The target was peptidyl-tRNA hydrolase: MKQAIVARTDLGMGQGKLAAQVAHAALSAYEDADERTRRAWKGEGQKKVVLKGSGESELFELADAAERAGLPNAVVRDAGHTQLEPGTVTALAVGPGEDDDVDRVTGDLSLY

The starting binder was a nanobody, numbered sequentially along its chain: QVQLQESGGGLVQAGGSLRLSCTTSGRFADPLEASWFRQAPGEEREFVGAIEKKRMRKYYADSVKGRFTISRDNAKNTFYLQMNSLKTEDTAVYYCAAWTRPSIIKVPVLFYWGQGTQVTVSS

This is the structural model for those sequences.
């Protein structure tokens, strides 16, 4: 079981900002999961993969695909306390879920 | 075809309040995210705030945080922007926008804009 986090590569985020946005996405999508899924993923070590996203349209397309697949998901926007414009979509998390289920949504994307 | 329609714009004195509405027309939509933008003359469109479908999470630009509130009425398919403590700097055309899939067949999730409504804040 894993969680896939799609982070935008086109925004020029610094390492600290990227890390914070990835962390926010992971937490938000975890909160979207049911208790059984949360417990199982934590028990397995909370496997995460971070993937490259190319733009806002792609992230929303993937979010819609995750929702139709019944997978936990969350889109993350920047709060506006950084170099990014406020409300910039920065990341999407898909899962936690079964590896094959998560891969049907994000499996074509490259590792960050 | 009009997907989003703003209303409620107008002239208001500084310190006043105004509520904008954004109503969908046609056979939907339950957008993944609804948002408000604004554009002052000679400037680029600026993000004001957004509300997610899923957890109803709300996001605001720093310039409006604490003064503006986004809400949603699912029964009316309407999104609102409540603007309080208005400043002359808030003068702009305000746009409703949404990420949605407009049809159930192989149409990608797209970003749609409303036509805009003028808000003028006088001192």
């Amino acid at each position: 079981m894993k969680q896939a986090i799609v982070a935008r590569t086109d925004l020029g985020m610094g390492q600290g900002k990227l890390a914070a946005q990835v962390a926010h996405a992971a937490l938000s999508a975890y909160e979207d999961a049911d208790e059984r899924t949360r417990r199982a993923w934590k028990g397995e070590g909370q496997k995460k993969v971070v993937l490259k996203g190319s733009g806002e349209s792609e992230l929303f397309e993937l979010a819609d695909a995750a929702e139709r697949a019944g997978l936990p998901n969350a889109v993350v926007r920047d709060a506006g306390h950084t170099q990014l414009e406020p409300g910039t979509v920065t990341a999407l998390a898909v899962g936690p879920g079964e590896d094959d289920d998560v891969d049907r949504v994000t499996g074509d994307l490259s590792l960050y | 075809q009009v997907q989003l329609q703003e209303s409620g714009g107008g002239l208001v004195q500084a310190g006043g309040s105004l509520r904008l509405s954004c109503t969908t027309s046609g056979r939907f939509a339950d957008p993944l995210e609804a948002s408000w933008f604004r554009q002052a003359p000679g400037e680029e469109r600026e993000f004001v705030g957004a509300i997610e479908k899923k957890r109803m999470r709300k996001y605001y630009a720093d310039s409006v945080k604490g003064r503006f509130t986004i809400s949603r009425d699912n029964a009316k398919n309407t999104f609102y922007l409540q603007m309080n403590s208005l400043k002359t700097e808030d003068t702009a055309v305000y746009y409703c926008a949404a990420w949605t899939r407009p049809s159930i067949i192989k149409v990608p999730v797209l970003f749609y804009w409303g036509q805009g409504t003028q808000v003028t804040v006088s001192s």

All structures and effects described here were computed predictions, and none was measured in the laboratory.

The first variant combined Leu32Gln in the binder's CDR1 with Lys54Val in CDR2. Leu32 had rested against target Phe60 and Asp64, while Lys54 had contacted target Asn73 and formed salt bridges with target Asp32 and Glu67. Predicted affinity decreased, and the starting design remained the baseline. The variant could not be placed reliably on the target. Either a polar group beside the phenylalanine ring or the loss of a complementary charge could have been responsible.

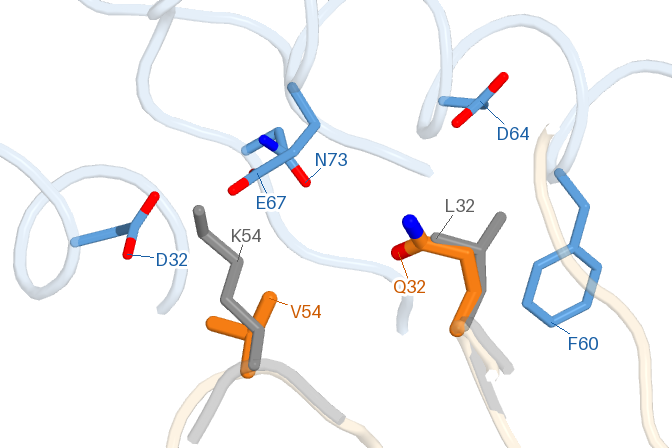
Leu32Gln and Lys54Val are overlaid on the baseline pose, with old side chains gray, new ones orange, and target Asp32, Phe60, Asp64, Glu67 and Asn73 blue. Dashes in these pictures mark polar contacts in a single prediction; the description keeps to bonds found in a majority of the models.

Lys54His was then paired with Tyr59Glu, both in CDR2. Lys54 had bridged target Asp32 and Glu67, and Tyr59 had lain against target Arg77. The result was a predicted gain, and both edits entered the baseline. His54 contacted and hydrogen-bonded to target Glu67, while Glu59 bonded to target His24. Nearby, binder Glu52 gained a hydrogen bond to the backbone of target Val75. The loop may have settled into a better polar fit, although neither edit could be credited separately.

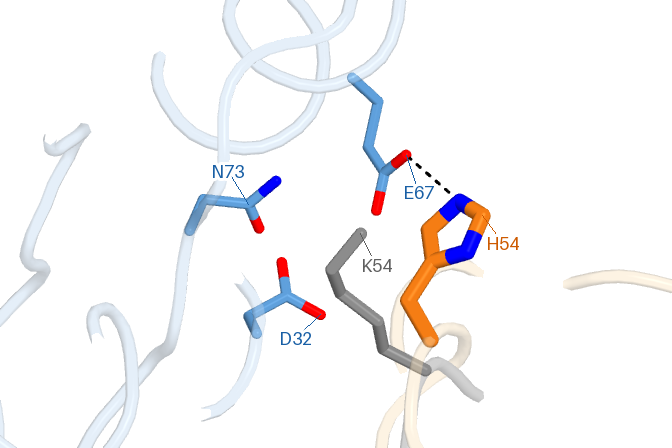
Lys54His is shown with target Asp32, Glu67 and Asn73.

The next variant carried Arg55Ser and Glu59Tyr in CDR2. Arg55 had engaged target Asp32 through a salt bridge and a hydrogen bond to its backbone, and Glu59 had bonded to target His24. The predicted effect was strongly negative, so neither edit was kept. No dependable binding orientation emerged. Serine is too short to replace arginine and carries no charge, which offered an explanation, but this variant did not separate the two edits.

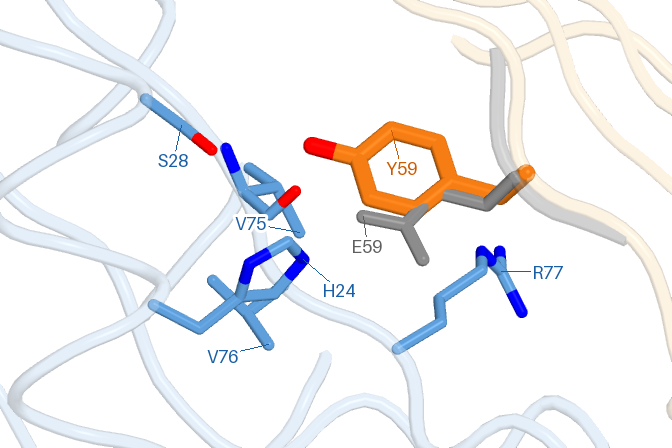
Glu59Tyr is overlaid on the baseline pose near target His24, Ser28, Val75, Val76 and Arg77.

Glu33Asp in CDR1 was tested with Trp99Glu in CDR3. Glu33 had touched target Phe60 and formed a salt bridge with target Arg77, while Trp99 had covered Glu56, Ser57 and Phe60 on a target helix. A large predicted loss followed, and the baseline was unchanged. The modelled complex was too uncertain to interpret. The shorter aspartate may have reached the arginine poorly, and glutamate at position 99 would have exchanged a broad aromatic surface for a negative charge beside an acidic helix.

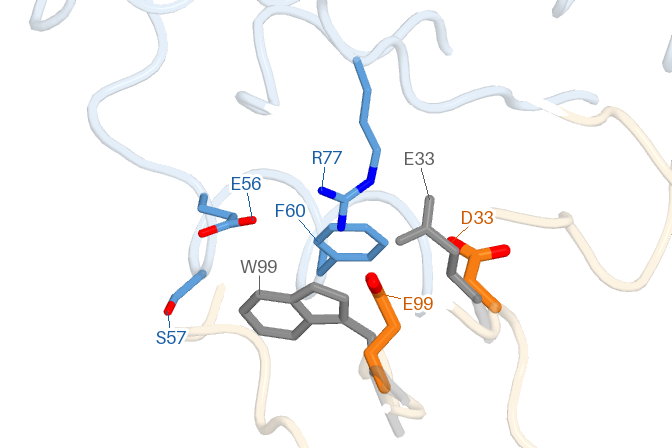
Glu33Asp and Trp99Glu are overlaid on the baseline pose with target Glu56, Ser57, Phe60 and Arg77.

Another variant joined Arg57Lys in CDR2 to Trp99Tyr. Arg57 had hydrogen-bonded to the target backbone at Ser28 and Asn73 and contacted target Ala74, and Trp99 had lain over target Glu56, Ser57 and Phe60. Predicted affinity decreased sharply, and the variant, which lacked a reliable placement, was dropped. Preserving charge and aromatic character was therefore not enough. Arginine's branched hydrogen-bonding group, tryptophan's larger ring system, or both may have been needed.

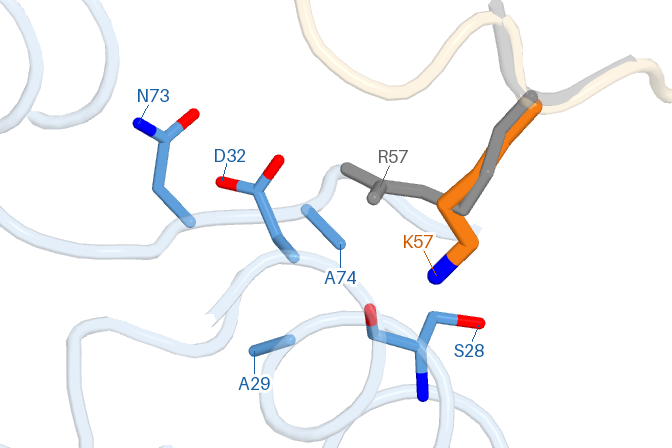
Arg57Lys is overlaid on the baseline pose beside target Ser28, Ala29, Asp32, Asn73 and Ala74.

Arg55Ser was next made alone, replacing the arginine that had held both the side chain and the backbone of target Asp32. It produced a large predicted loss and was not retained. Again the binder had no well-defined position on the target. This edit was thus sufficient to account for the earlier loss with Glu59Tyr, and it suggested that this acidic patch favored a long, positive side chain at binder position 55.

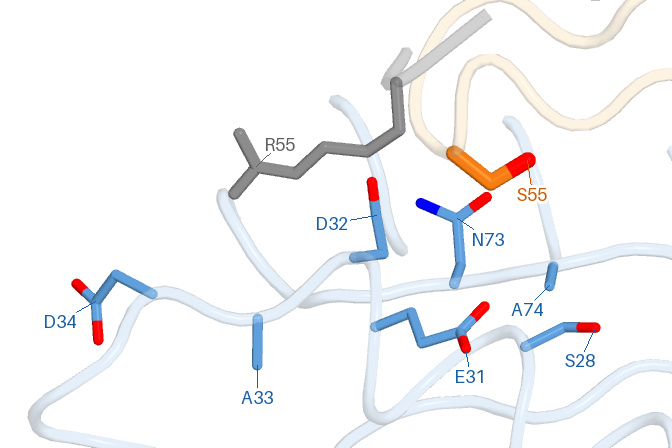
Arg55Ser is overlaid on the baseline pose among target residues including Glu31, Asp32, Asp34 and Asn73.

Lys53Asn and Arg55Lys were introduced together in CDR2, where Lys53 had leaned on target Glu67 and Arg55 had paired with target Asp32. The predicted effect was positive, and this variant became the baseline. Asn53 made no persistent contact. Lys55 stayed against target Asp32, hydrogen-bonded to target Asn73 and formed a salt bridge with target Glu67, which lost its hydrogen bond to binder His54. Binder Val109 also lost contact with target Phe60. Lysine may have placed the positive charge better between the acidic residues, though the contribution of each edit was unresolved.

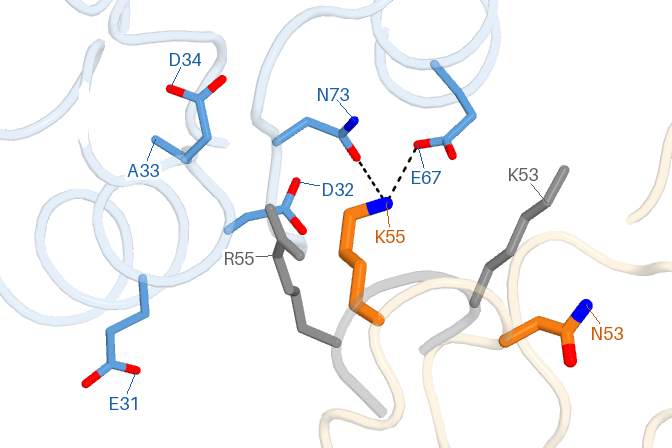
Lys53Asn and Arg55Lys are shown with target residues including Asp32, Glu67 and Asn73.

Val109Met altered a CDR3 residue that had sat against target Glu61 and Asp64 and bonded to that glutamate through its own backbone. Predicted affinity decreased, so valine stayed. Methionine preserved those interactions, while binder Leu32 gained contact with target Ala63 and binder Trp99 a hydrogen bond to target Glu56. The contacts did not explain the loss.

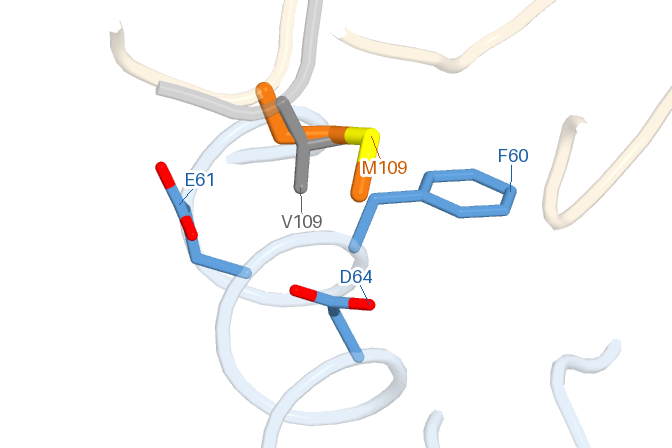
Val109Met is shown against target Phe60, Glu61 and Asp64.

Glu52Gln changed a CDR2 residue that had contacted Ala74 and Val75 on a target strand and hydrogen-bonded to the valine's backbone. The edit gave a predicted gain and was carried forward. Gln52 kept the bond and the contact with target Val75 but no longer lay against target Ala74. A neutral amide plausibly suited this site because it can donate as well as accept hydrogen bonds and is less costly to remove from water than a carboxylate.

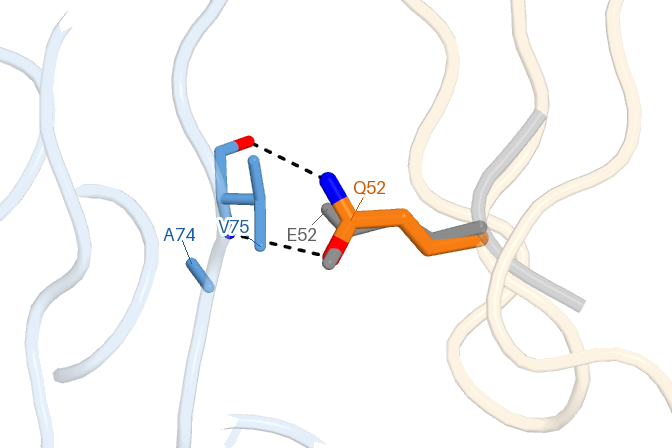
Glu52Gln is shown beside target Ala74 and Val75.

Glu33Lys replaced the binder glutamate that had contacted target Phe60 and paired with target Arg77. The predicted loss was large, and the baseline stood. No trustworthy arrangement of the complex was obtained. Reversing the charge would have removed the salt bridge and probably introduced repulsion from the arginine.

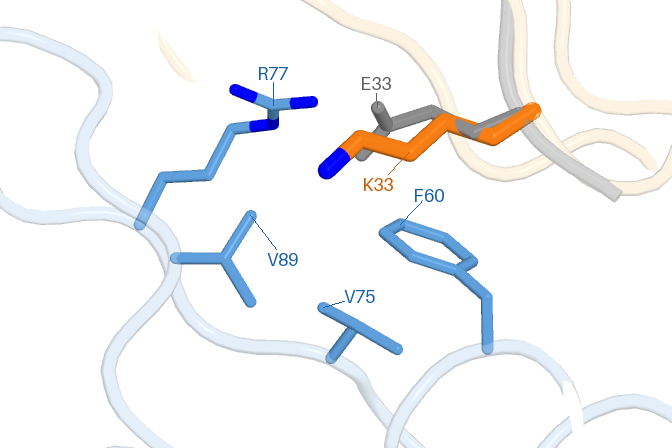
Glu33Lys is overlaid on the baseline pose with target Phe60, Val75, Arg77 and Val89.

The following variant combined Arg57Gln with Val109Thr. Arg57 had bonded to the target backbone at Ser28 and Asn73, and Val109 had contacted target Glu61 and Asp64. Predicted affinity decreased substantially, and both edits were discarded. Gln57 retained only contact with target Ser28, and Thr109 merely grazed target Ser57. Binder Arg101 exchanged its salt bridge with target Glu61 for one with target Glu67. Weaker anchoring of both CDR2 and CDR3 was a likely cause, with neither edit isolated.

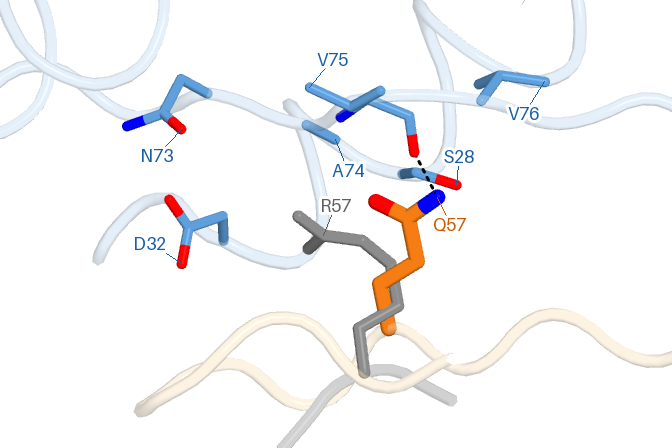
Arg57Gln is shown with target residues including Ser28, Asn73 and Ala74.

Glu33Ala returned to the CDR1 position that had touched target Phe60 and formed the salt bridge with target Arg77. Its predicted effect was strongly negative, and glutamate was kept. The variant's binding geometry was uncertain. Because alanine introduces no repelling charge, the result suggested that the glutamate's own interactions mattered, beyond any penalty that lysine had added.

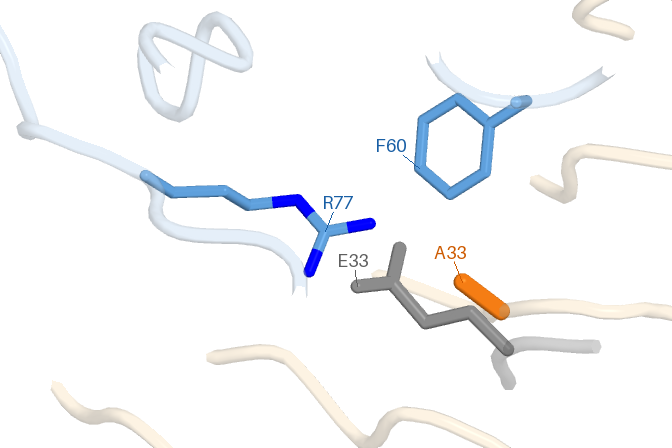
Glu33Ala is shown near target Phe60 and Arg77.

Arg57Ser was combined with Arg101Ala in CDR3. Arg57 had held the target backbone at Ser28 and Asn73, while Arg101 had formed salt bridges with target Glu61 and Asp64, close to the like charge of target Arg68. The pair caused a large predicted loss and was set aside. No convincing complex was modelled. Any relief of repulsion was apparently outweighed by the removal of attractive interactions. Every replacement of Arg57 had accompanied a large loss, but always alongside a second edit.

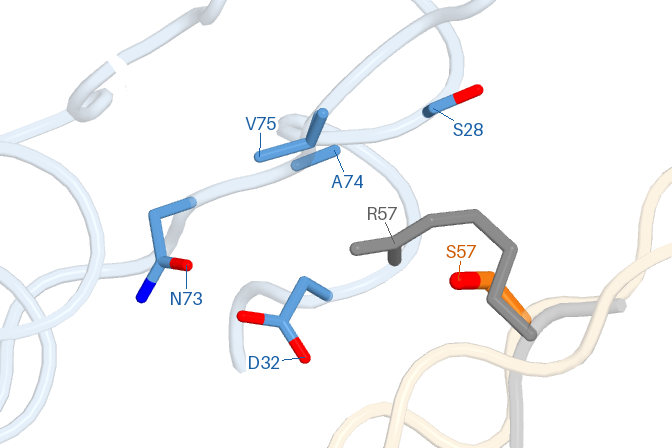
Arg57Ser is shown with target Ser28, Asp32, Asn73, Ala74 and Val75.

Glu59Tyr was then tested alone, in a baseline where Glu59 had hydrogen-bonded to the backbone of target Arg77. Predicted affinity increased, and the starting tyrosine rejoined the baseline. Tyr59 bonded to the backbone of target Val75 and lay along target Val76 and Arg77. Elsewhere, binder Trp99 gained a hydrogen bond to target Glu56 and binder Val109 regained target Phe60, although binder Lys55, Arg57 and Asp62 lost some contacts. The ring probably covered the strand better than glutamate. This hinted that the earlier gain with Tyr59Glu owed more to Lys54His, though the surrounding loop had since changed.

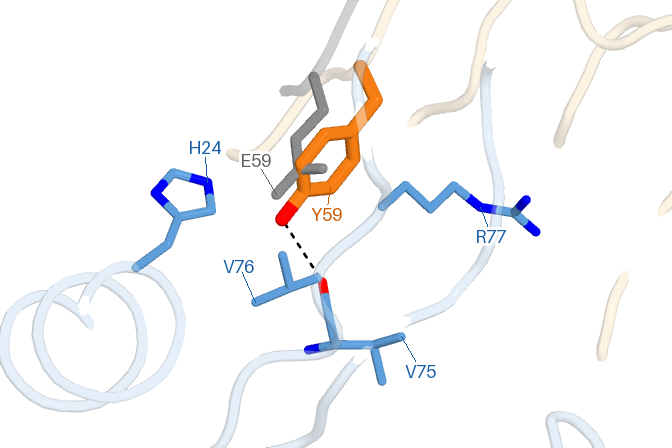
Glu59Tyr is shown with target His24, Val75, Val76 and Arg77.

Gln52Tyr replaced the binder amide that had bonded to the backbone of target Val75. A large predicted loss resulted, and glutamine was retained. The binder shifted on the target, with Tyr52 contacting target Asp64 and Glu67 and hydrogen-bonding to the aspartate. Binder Arg57 gained a salt bridge with target Asp32, but binder Lys55 lost its bridge to target Glu67, and binder Phe47 left target Pro86. The ring may have been too bulky for the site beside the strand.

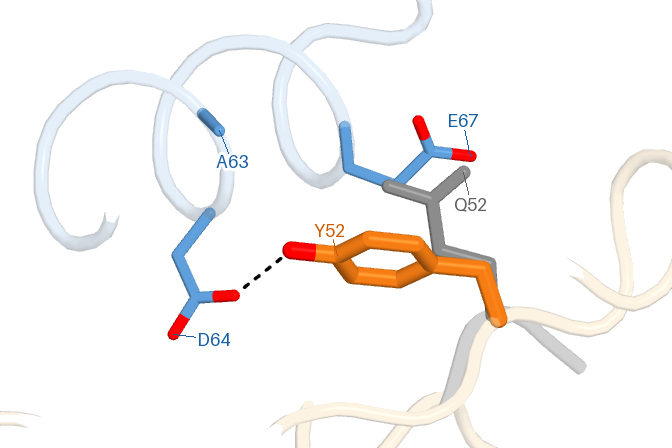
Gln52Tyr is shown with target Ala63, Asp64 and Glu67, with the old binder overlaid on the new pose.

Ile104Phe changed a CDR3 residue that had only brushed target Arg68. Predicted affinity was essentially unchanged, and the baseline kept isoleucine. Phe104 made no lasting contact with the target, consistent with a peripheral position where neither side chain contributed much.

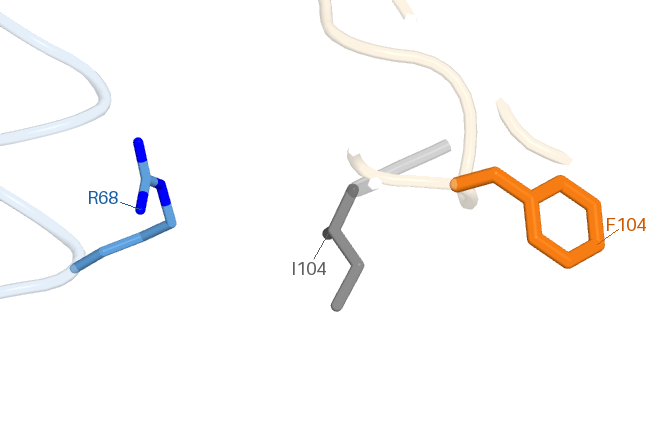
Ile104Phe is shown near target Arg68.

The best design overall carried Glu52Gln, Lys53Asn, Lys54His and Arg55Lys, and showed a large predicted gain over the start: QVQLQESGGGLVQAGGSLRLSCTTSGRFADPLEASWFRQAPGEEREFVGAIQNHKMRKYYADSVKGRFTISRDNAKNTFYLQMNSLKTEDTAVYYCAAWTRPSIIKVPVLFYWGQGTQVTVSS

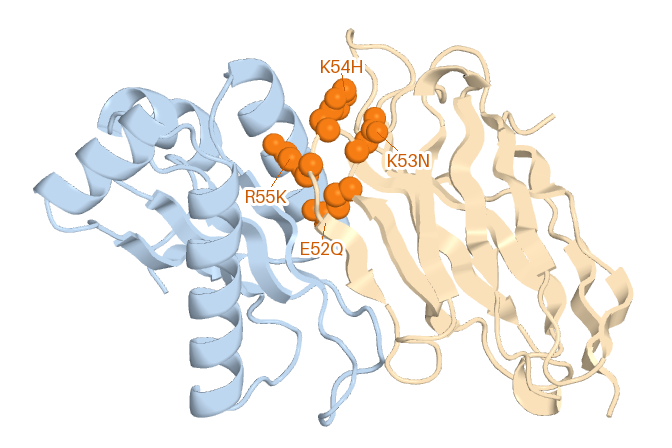
The final complex is shown with the target pale blue, the binder pale orange and the side chains that differ from the start as orange spheres.

Overall, the predictions favored a binder that matched the target's charges and hydrogen-bonded to its backbone around Asn73 to Val75. Single edits supported glutamate at binder position 33 opposite target Arg77, with glutamine at 52 and tyrosine at 59 along the target strand. Position 55 favored a long, positive side chain near target Asp32 and Glu67, and position 109 favored valine over methionine. Paired edits gave less direct support for binder Arg57 against the target backbone, binder Leu32 and Trp99 around target Phe60, and binder Arg101 facing target Glu61 and Asp64. In the binder framework, Phe47 contacted target Arg77, Pro86 and Gly87, and Asp62 bonded to target His81, but neither was varied. The predictions disfavored removing or reversing the charge at binder position 33, shortening 55 to serine, and placing a bulky ring at 52.